# A nanobody against an abalone fatty acid-binding protein-like target

The target was a fatty acid-binding protein-like sequence from Haliotis, the abalone, possibly one domain of a longer protein. The site spanned a helical region and neighboring strands and loops, where hydrophobic side chains lay among charged ones.

Target sequence: MEKFIGKWQTQPKLTENFDAFADKMGVEPARREIYKNMDAVYTFSMDGKTLVGGMETKGFKQDVRFELGVPVSYKSFDGANMTSCITMKDGRFFETNKMEREGTTREWTTERYIEGGFMVGVQTKDGVSMKIKLKKL

Starting nanobody (VHH, 118 residues): QVQLVEYGGGSVQAGGYLRLSCVASGSNIENYIMGWYRQAPGKERELVASILSSGYTIYADSVKGRFTISRDNAKNTVYLQMNSLKPEDTAVYYCAAESLLFGWLPYWGQGTQVTVSS

Modelled complex:
Amino acid sequence: MEKFIGKWQTQPKLTENFDAFADKMGVEPARREIYKNMDAVYTFSMDGKTLVGGMETKGFKQDVRFELGVPVSYKSFDGANMTSCITMKDGRFFETNKMEREGTTREWTTERYIEGGFMVGVQTKDGVSMKIKLKKL
Amino acid sequence: QVQLVEYGGGSVQAGGYLRLSCVASGSNIENYIMGWYRQAPGKERELVASILSSGYTIYADSVKGRFTISRDNAKNTVYLQMNSLKPEDTAVYYCAAESLLFGWLPYWGQGTQVTVSS
């Protein structure tokens, strides 16, 4: 838990398997440049027993409150209905995510761990995984 | 649900100009990444320009210095000013509202034809 607390800057140039994962998620090549270069700061903190996960980018900031093992539903800034559940095992976070908008559903999982000064996130859909890295600020 | 309608397409001589507009309804575009894409016959769709909610802009190298994207959140509208048009700019131009969430399907307009004659 403690090693995840803080602010973390995305490192887009260190992302592995982006195009294969983008194919699986249905993101066509023309749209990928926006995401390949998008900078964001992720924040993890505790408020008592509650994990607070935040994301901040140019022009947008959102925090979501989680209790481990308890599904939480929230609306993203663009109106998507999100359902996420975070668990922890052996020092790693395991997230399930469901995103729903206008009859379209996307589901993926994320495993998070600390390695070599980075927070590593492995996002998986239908057996295809993308690895992202964030550097502690 | 966001609906997008493009206006301002047409035919113009090389060296001319056009201004495209994309009017949104059904939701406020303030927090979307708005973009213009184009697709010429036999080619893959390509990004032309995008503008984040912060006002930060991204342009394809082929249009830098000639095209300008802007947004008017009060009118729920995005613009593409196209100057110094070339025959290579001939395409169907599409407006898109993009989510910050990776993998989410964008909303697309129906497209507007731009034709640049020599």
């Amino acid at each position: 838990m403690e090693k995840f607390i803080g602010k973390w800057q995305t490192q887009p140039k260190l992302t592995e398997n982006f195009d294969a994962f983008a194919d699986k998620m249905g993101v066509e090549p023309a749209r990928r440049e926006i995401y390949k270069n998008m900078d964001a700061v992720y924040t993890f903190s505790m408020d008592g027993k509650t994990l607070v996960g935040g994301m901040e980018t140019k022009g947008f900031k959102q925090d979501v409150r989680f209790e481990l093992g308890v599904p939480v539903s929230y609306k993203s800034f663009d109106g998507a209905n999100m359902t996420s559940c975070i668990t922890m095992k052996d020092g790693r976070f395991f997230e399930t995510n469901k995103m729903e908008r206008e009859g379209t559903t996307r589901e993926w999982t994320t495993e998070r761990y600390i390695e070599g000064g980075f927070m590593v996130g492995v996002q998986t859909k239908d057996g295809v995984s993308m690895k992202i890295k964030l550097k502690k600020l | 649900q966001v609906q997008l309608v493009e206006y301002g397409g047409g035919s113009v001589q090389a060296g001319g100009y056009l201004r495209l507009s994309c009017v949104a309804s059904g939701s406020n575009i303030e927090n979307y990444i708005m973009g213009w894409y184009r697709q010429a016959p036999g080619k893959e769709r390509e990004l032309v320009a995008s503008i984040l909610s912060s006002g930060y802009t991204i342009y394809a190298d082929s249009v830098k210095g000639r095209f300008t994207i802007s947004r008017d959140n009060a009118k729920n509208t995005v613009y593409l000013q196209m100057n110094s048009l070339k025959p290579e700019d001939t395409a169907v131009y599409y407006c898109a509202a993009e989510s910050l969430l990776f993998g989410w399907l964008p909303y697309w307009g129906q497209g507007t034809q731009v034709t640049v004659s020599s």

Numbering runs sequentially along each chain and follows no antibody scheme. All structures were predicted, and each substitution's effect was inferred from the computed interface rather than measured.

## CDR3 and the Arg31 helix

The first design, Y56H/W104F/Y107W, was strongly disfavored by the calculation. In the starting CDR3, Trp104 had lain against the target's Met99, Glu100 and Arg101, and Tyr107 had hydrogen-bonded to its Arg101 and Glu102. Tyr56 in CDR2 had only grazed target Lys58. The variant could not be placed reliably, and the loss could not be assigned to one substitution.

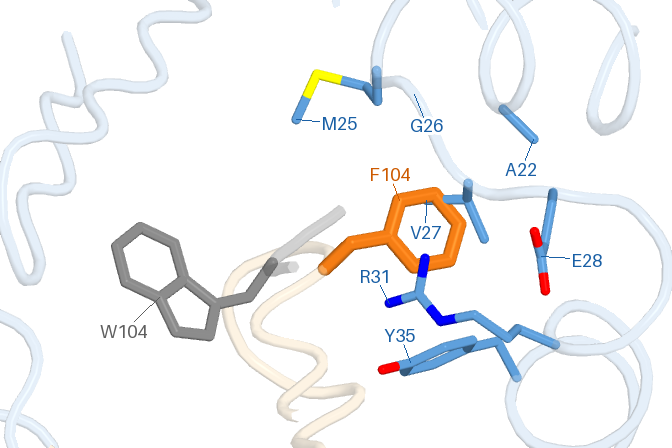
W104F overlaid on the earlier pose near target Met25, Val27, Arg31 and Tyr35, with the old side chain gray, the new one orange and target residues blue. These views use one predicted model apiece and draw its polar contacts as dashes; the text counts only contacts that most of the models share.

N28S/E98L, again made on the starting sequence, gave a large predicted loss. Asn28 in CDR1 had made no stable contact, whereas Glu98 in CDR3 had formed a salt bridge with target Arg31. Leucine cannot pair with a charge, which made it the likelier cause, although no dependable pose emerged.

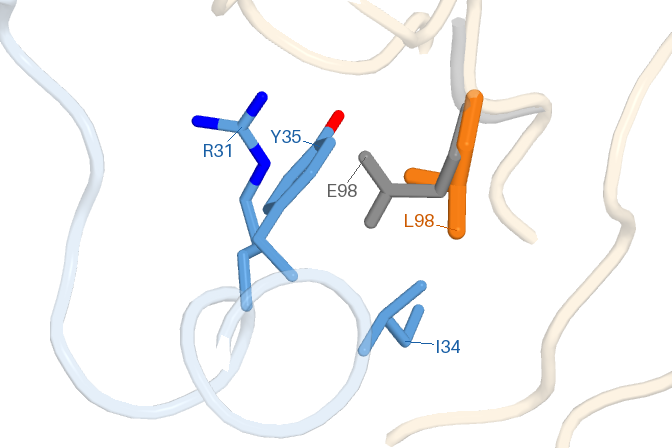
E98L overlaid on the earlier pose, beside target Arg31, Ile34 and Tyr35.

With S54D/F102I/W104L, computed binding went up sharply, and this became the best design so far. In CDR2, Asp54 made a salt bridge with target Lys58, which serine had hardly reached. In CDR3, Ile102 kept the target's Phe18, Val27 and Tyr35 from phenylalanine's wider footprint, and Leu104 still rested on target Met99 and Arg101. More of CDR2 engaged as well: Ser50 met target Ile34, while Leu52 and Ser53 met Lys58. Smaller aliphatic side chains may have let the nanobody settle better, but their share could not be separated from that of the new charge pair.

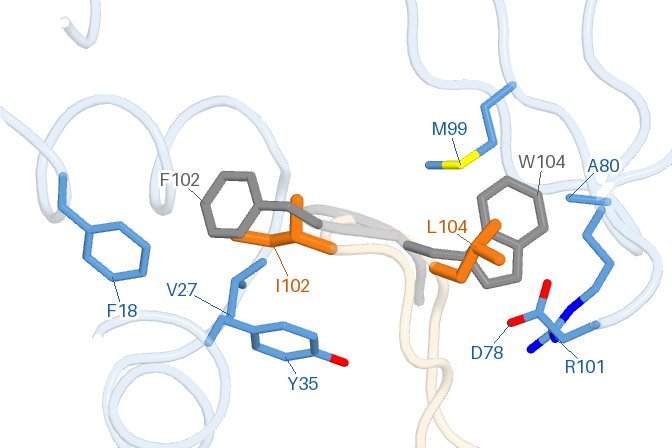
W104L and F102I among target Phe18, Val27, Tyr35, Met99 and Arg101.

## The middle of CDR3 and the hydrophobic surface

Built on that design, D54G/L101W/G103M underperformed badly in silico. It removed the CDR2 salt bridge, put a bulky indole where the binder's Leu101 had touched target Met99, and added a side chain to its Gly103, whose backbone had bonded to target Arg106. Any of these might explain why the complex became uncertain.

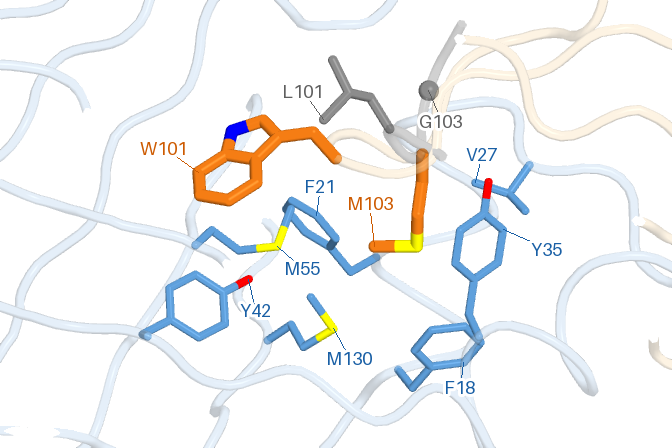
L101W and G103M with target Phe18, Phe21, Val27 and Tyr35.

S50V/G103L made the modelled interface deteriorate markedly. Val50 still touched target Ile34, and Leu103 kept the backbone bond to Arg106 while reaching the target's Phe21, Met25 and Trp108. Elsewhere in the binder, however, Leu52 left Lys58, Leu101 left Met99, and Leu104 lost its backbone bond to Arg31. The added packing seemed to come at the price of displacing its neighbors.

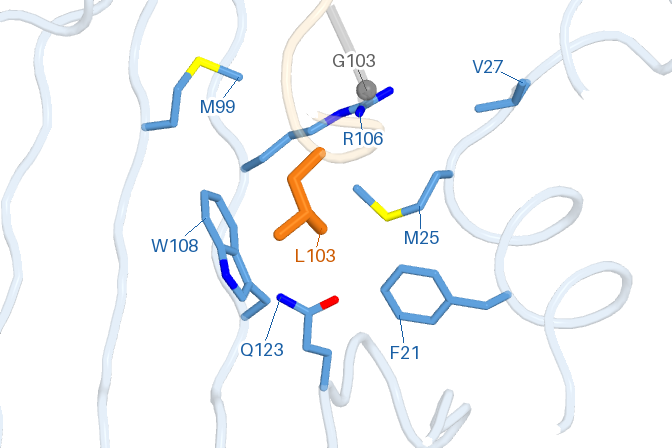
G103L with target Phe21, Met25, Arg106 and Trp108.

Computed binding fell steeply with L100T/Y107R. The binder's Leu100 had nestled against target Phe60 and Phe77, an aromatic patch presumably ill suited to a shorter, polar threonine. Arginine at binder position 107 would have put a positive charge near target Arg101, though also near Glu102. The pose was too uncertain to check either effect.

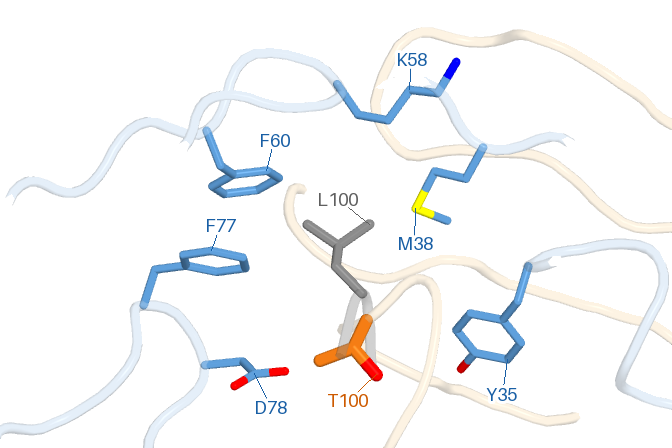
L100T overlaid on the earlier pose, near target Met38, Phe60 and Phe77.

The calculation also heavily disfavored G103P/L105F. Both original CDR3 residues had bonded through the main chain, Gly103 to target Arg106 and Leu105 to target Arg101. Proline cannot adopt many of glycine's conformations and may have distorted the loop, but there was no reliable model to show it.

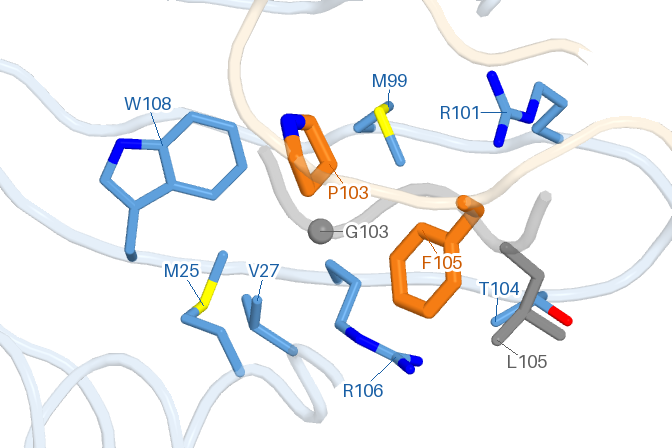
G103P and L105F with target Met99, Arg101, Thr104 and Arg106.

D54S/L104F brought a large predicted loss. It gave up the charge pairing with target Lys58 and put a rigid ring where leucine had fitted against target Met99 and Arg101. The nanobody no longer had a well-defined position.

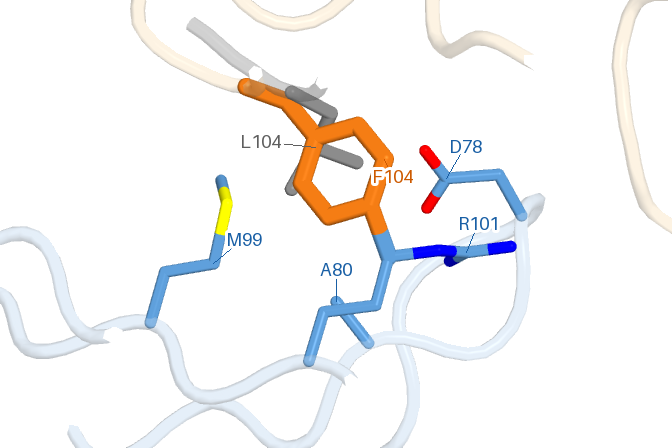
L104F with target Asp78, Ala80, Met99 and Arg101.

D54S/I102Y/L104F likewise fell far below the best design so far in silico. Its additional substitution brought a larger, hydroxyl-bearing ring to the mostly apolar patch of target Phe18, Val27 and Tyr35. Placement was again uncertain, and since the other two substitutions had already lost together, little could be concluded about tyrosine itself.

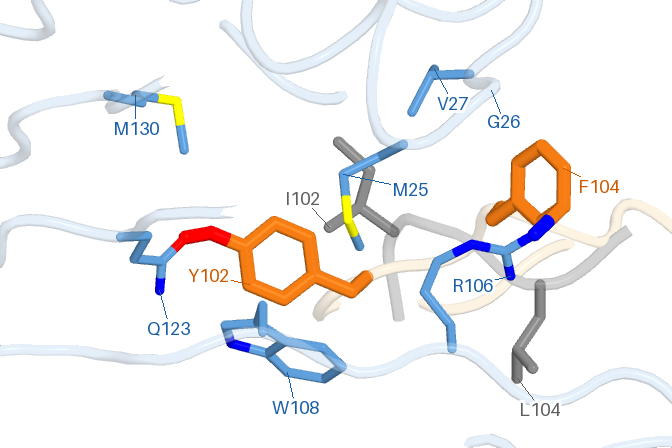
L104F and I102Y with target Met25, Val27, Arg106 and Trp108.

## CDR2 and the surface around Ile34

L52K/E98I sent computed binding far down. Lysine at binder position 52 would have faced the like charge of target Lys58, and isoleucine at 98 could not keep the salt bridge to target Arg31. Both were plausible electrostatic costs, though no trustworthy pose was available to distinguish them.

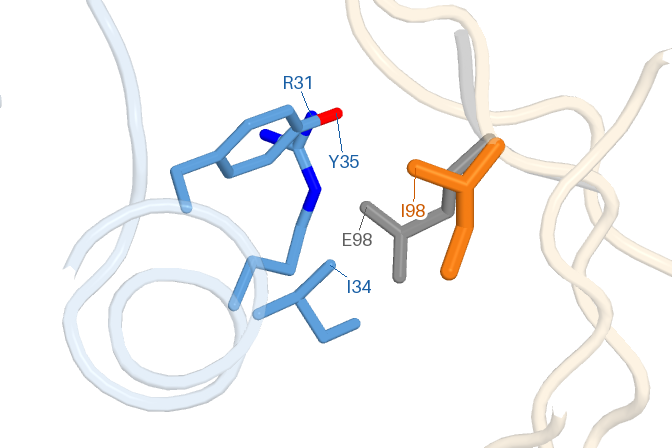
E98I overlaid on the earlier pose, beside target Arg31, Ile34 and Tyr35.

E30R/L52Y gave a predicted gain and was carried forward. Where leucine had leaned only on target Lys58, Tyr52 also covered Ile34 and Met38 and hydrogen-bonded to the Ile34 backbone. A ring with a polar tip suits such a mix of apolar side chains and accessible main chain. Framework Leu47 picked up target Glu33, although the binder's Ser50, Ser53 and Ile58 lost contacts. In CDR1, Arg30 merely brushed target Phe60, as glutamate had, so tyrosine was the likelier contributor, though it was not tested alone.

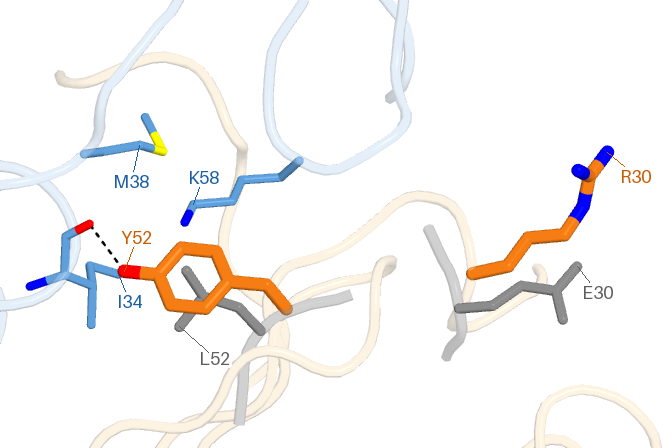
L52Y and E30R with target Ile34, Met38 and Lys58.

## The Asp78 loop and the Arg101 strand

On this new background, Y32H/L100N was strongly disfavored by the calculation. Tyr32 in CDR1 had rested on target Asp78, and Leu100 in CDR3 on target Met38, Phe60 and Phe77. No convincing complex was obtained. As with threonine earlier, a polar side chain probably matched that greasy patch poorly.

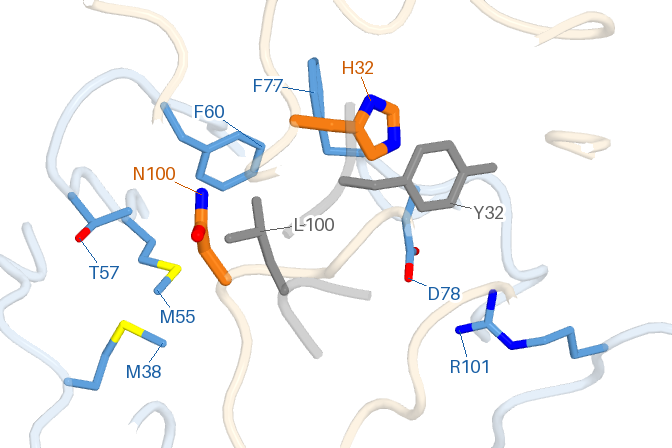
L100N and Y32H with target Met38, Phe60, Phe77 and Asp78.

The modelled interface deteriorated greatly with L104E/Y107F. Glu104 kept leucine's contacts and even added a salt bridge to target Arg101. However, Phe107 lacked tyrosine's hydrogen bond to target Glu102, and the binder's Leu105 lost its backbone bond to Arg101. Those losses, perhaps with the cost of desolvating a carboxylate beside target Met99, apparently outweighed the new charge pair.

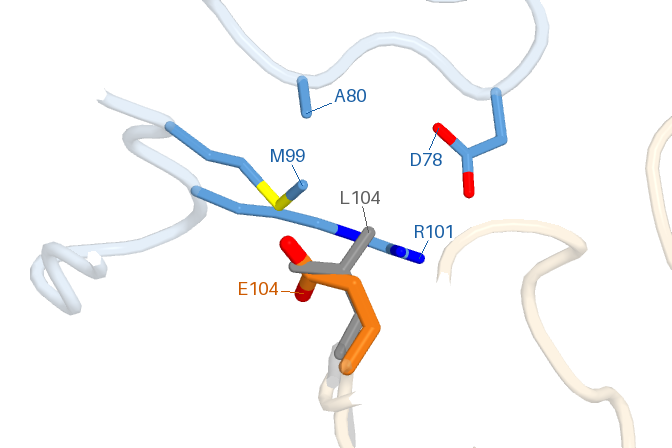
L104E with target Asp78, Ala80, Met99 and Arg101.

Y52I/G103L/L104E underperformed by a wide margin in silico. Isoleucine removed the CDR2 ring and hydroxyl that had sat by target Ile34, and both CDR3 substitutions had appeared in earlier losses. Without a credible pose, their individual costs remained unknown.

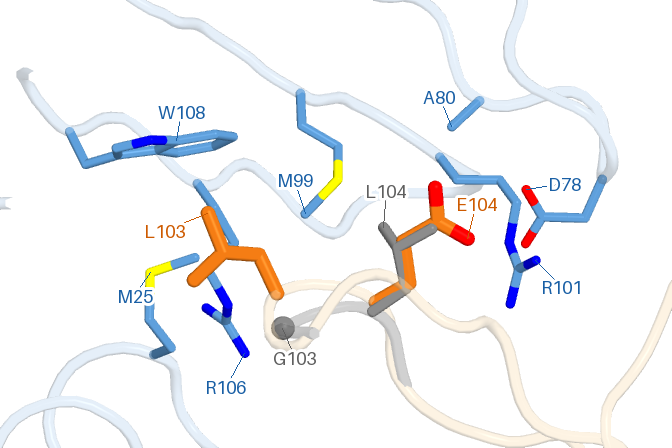
L104E and G103L overlaid on the earlier pose, near target Met25, Met99, Arg101 and Arg106.

A large predicted loss followed I102V/L104F. Val102 lost isoleucine's contacts and only skimmed target Met99, while Phe104 left Met99 and Arg101 for the target's Met25, Val27 and Tyr35. The two side chains had roughly traded surfaces, and Tyr52 no longer lay against target Ile34 and Met38. Seemingly conservative substitutions thus appeared to have rearranged the loop.

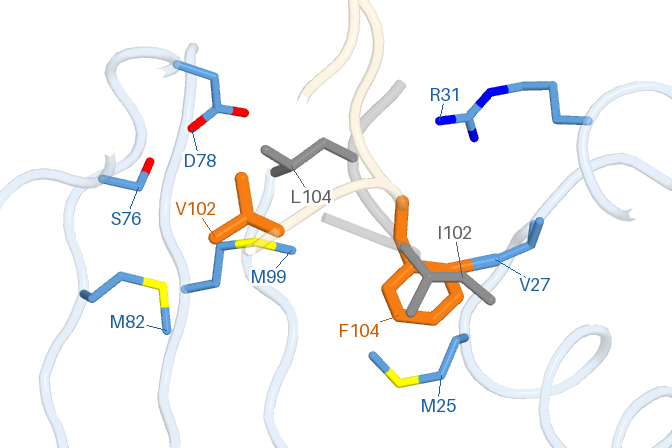
L104F and I102V with target Met25, Val27, Arg31 and Met99.

## CDR2 and CDR3 around Lys58, Thr104 and Met82

Y56S/L105P improved the modelled interface and became the best design so far. Ser56 hydrogen-bonded to target Lys58, which the larger tyrosine had scarcely touched. Pro105 retained the backbone bond to target Arg101 and added contact with Thr104. The binder's Ile58 also settled on target Glu33 and Ile34, and its Ile102 reached Ala22. Proline may have steadied a conformation the loop already held, but either substitution could have supplied the gain.

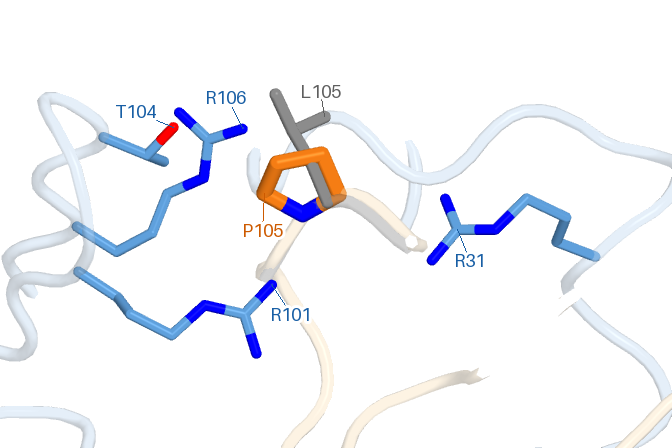
L105P with target Arg31, Arg101, Thr104 and Arg106.

With Y52F/E98L/L101Y, computed binding went down. Phe52 preserved the ring's packing but lost the bond to the target's Ile34 backbone, and Leu98 touched target Arg31 without pairing with its charge. Ser56 also lost its bond to Lys58. Tyr101 gained a hydrogen bond to target Gln62 and contact with Ser76, apparently too little to compensate.

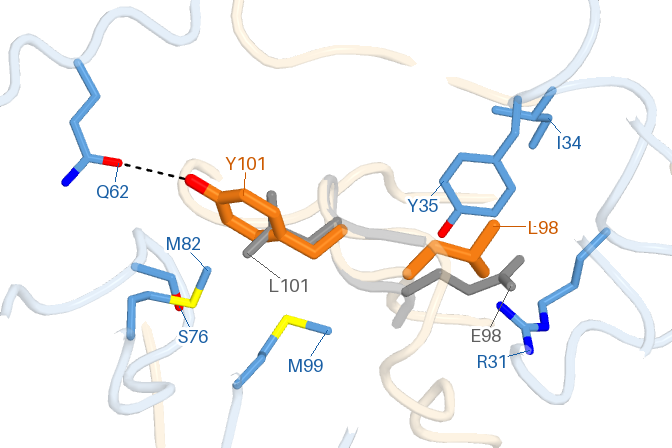
L101Y and E98L with target Arg31, Tyr35, Gln62, Ser76 and Met82.

## What the target wants from a binder

The best design overall carried E30R/L52Y/S54D/Y56S/F102I/W104L/L105P. It far outperformed the starting nanobody in silico, and its interface was predicted with confidence.

Its sequence: QVQLVEYGGGSVQAGGYLRLSCVASGSNIRNYIMGWYRQAPGKERELVASIYSDGSTIYADSVKGRFTISRDNAKNTVYLQMNSLKPEDTAVYYCAAESLLIGLPPYWGQGTQVTVSS

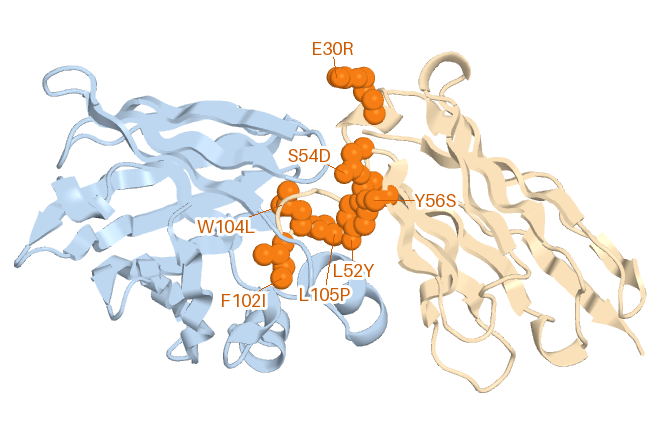
The whole final complex, with the target pale blue, the binder pale orange and the side chains that differ from the start as orange spheres.

The predictions favored an aliphatic center in CDR3. Leu100 lay on the target's Met38, Phe60 and Phe77, Leu101 on its Met82 and Met99, Ile102 on its Phe18, Ala22, Val27 and Tyr35, and Leu104 on its Met99 and Arg101. They also favored glycine at binder position 103 and accommodated proline at 105, with backbone bonds to target Arg106 and Arg101, respectively.

Around that center, they favored specific polar partners: Glu98 for the charge of target Arg31, Tyr107 for target Glu102, and Tyr52 for both the side chain and the backbone of target Ile34. The binder's Asp54 and Ser56 attended target Lys58, although in the final model Asp54 did so through packing and a main-chain hydrogen bond instead of its earlier salt bridge.

The calculation disfavored designs that replaced the binder's Gly103 or Tyr107, made position 98 hydrophobic, put polar side chains at 100 or 104, or introduced aromatic rings at 101, 102, 104 or 105. Because substitutions always came in groups, these were patterns across designs and not isolated effects. Repeatedly, a new contact failed to raise predicted binding when established hydrogen bonds were lost along with it.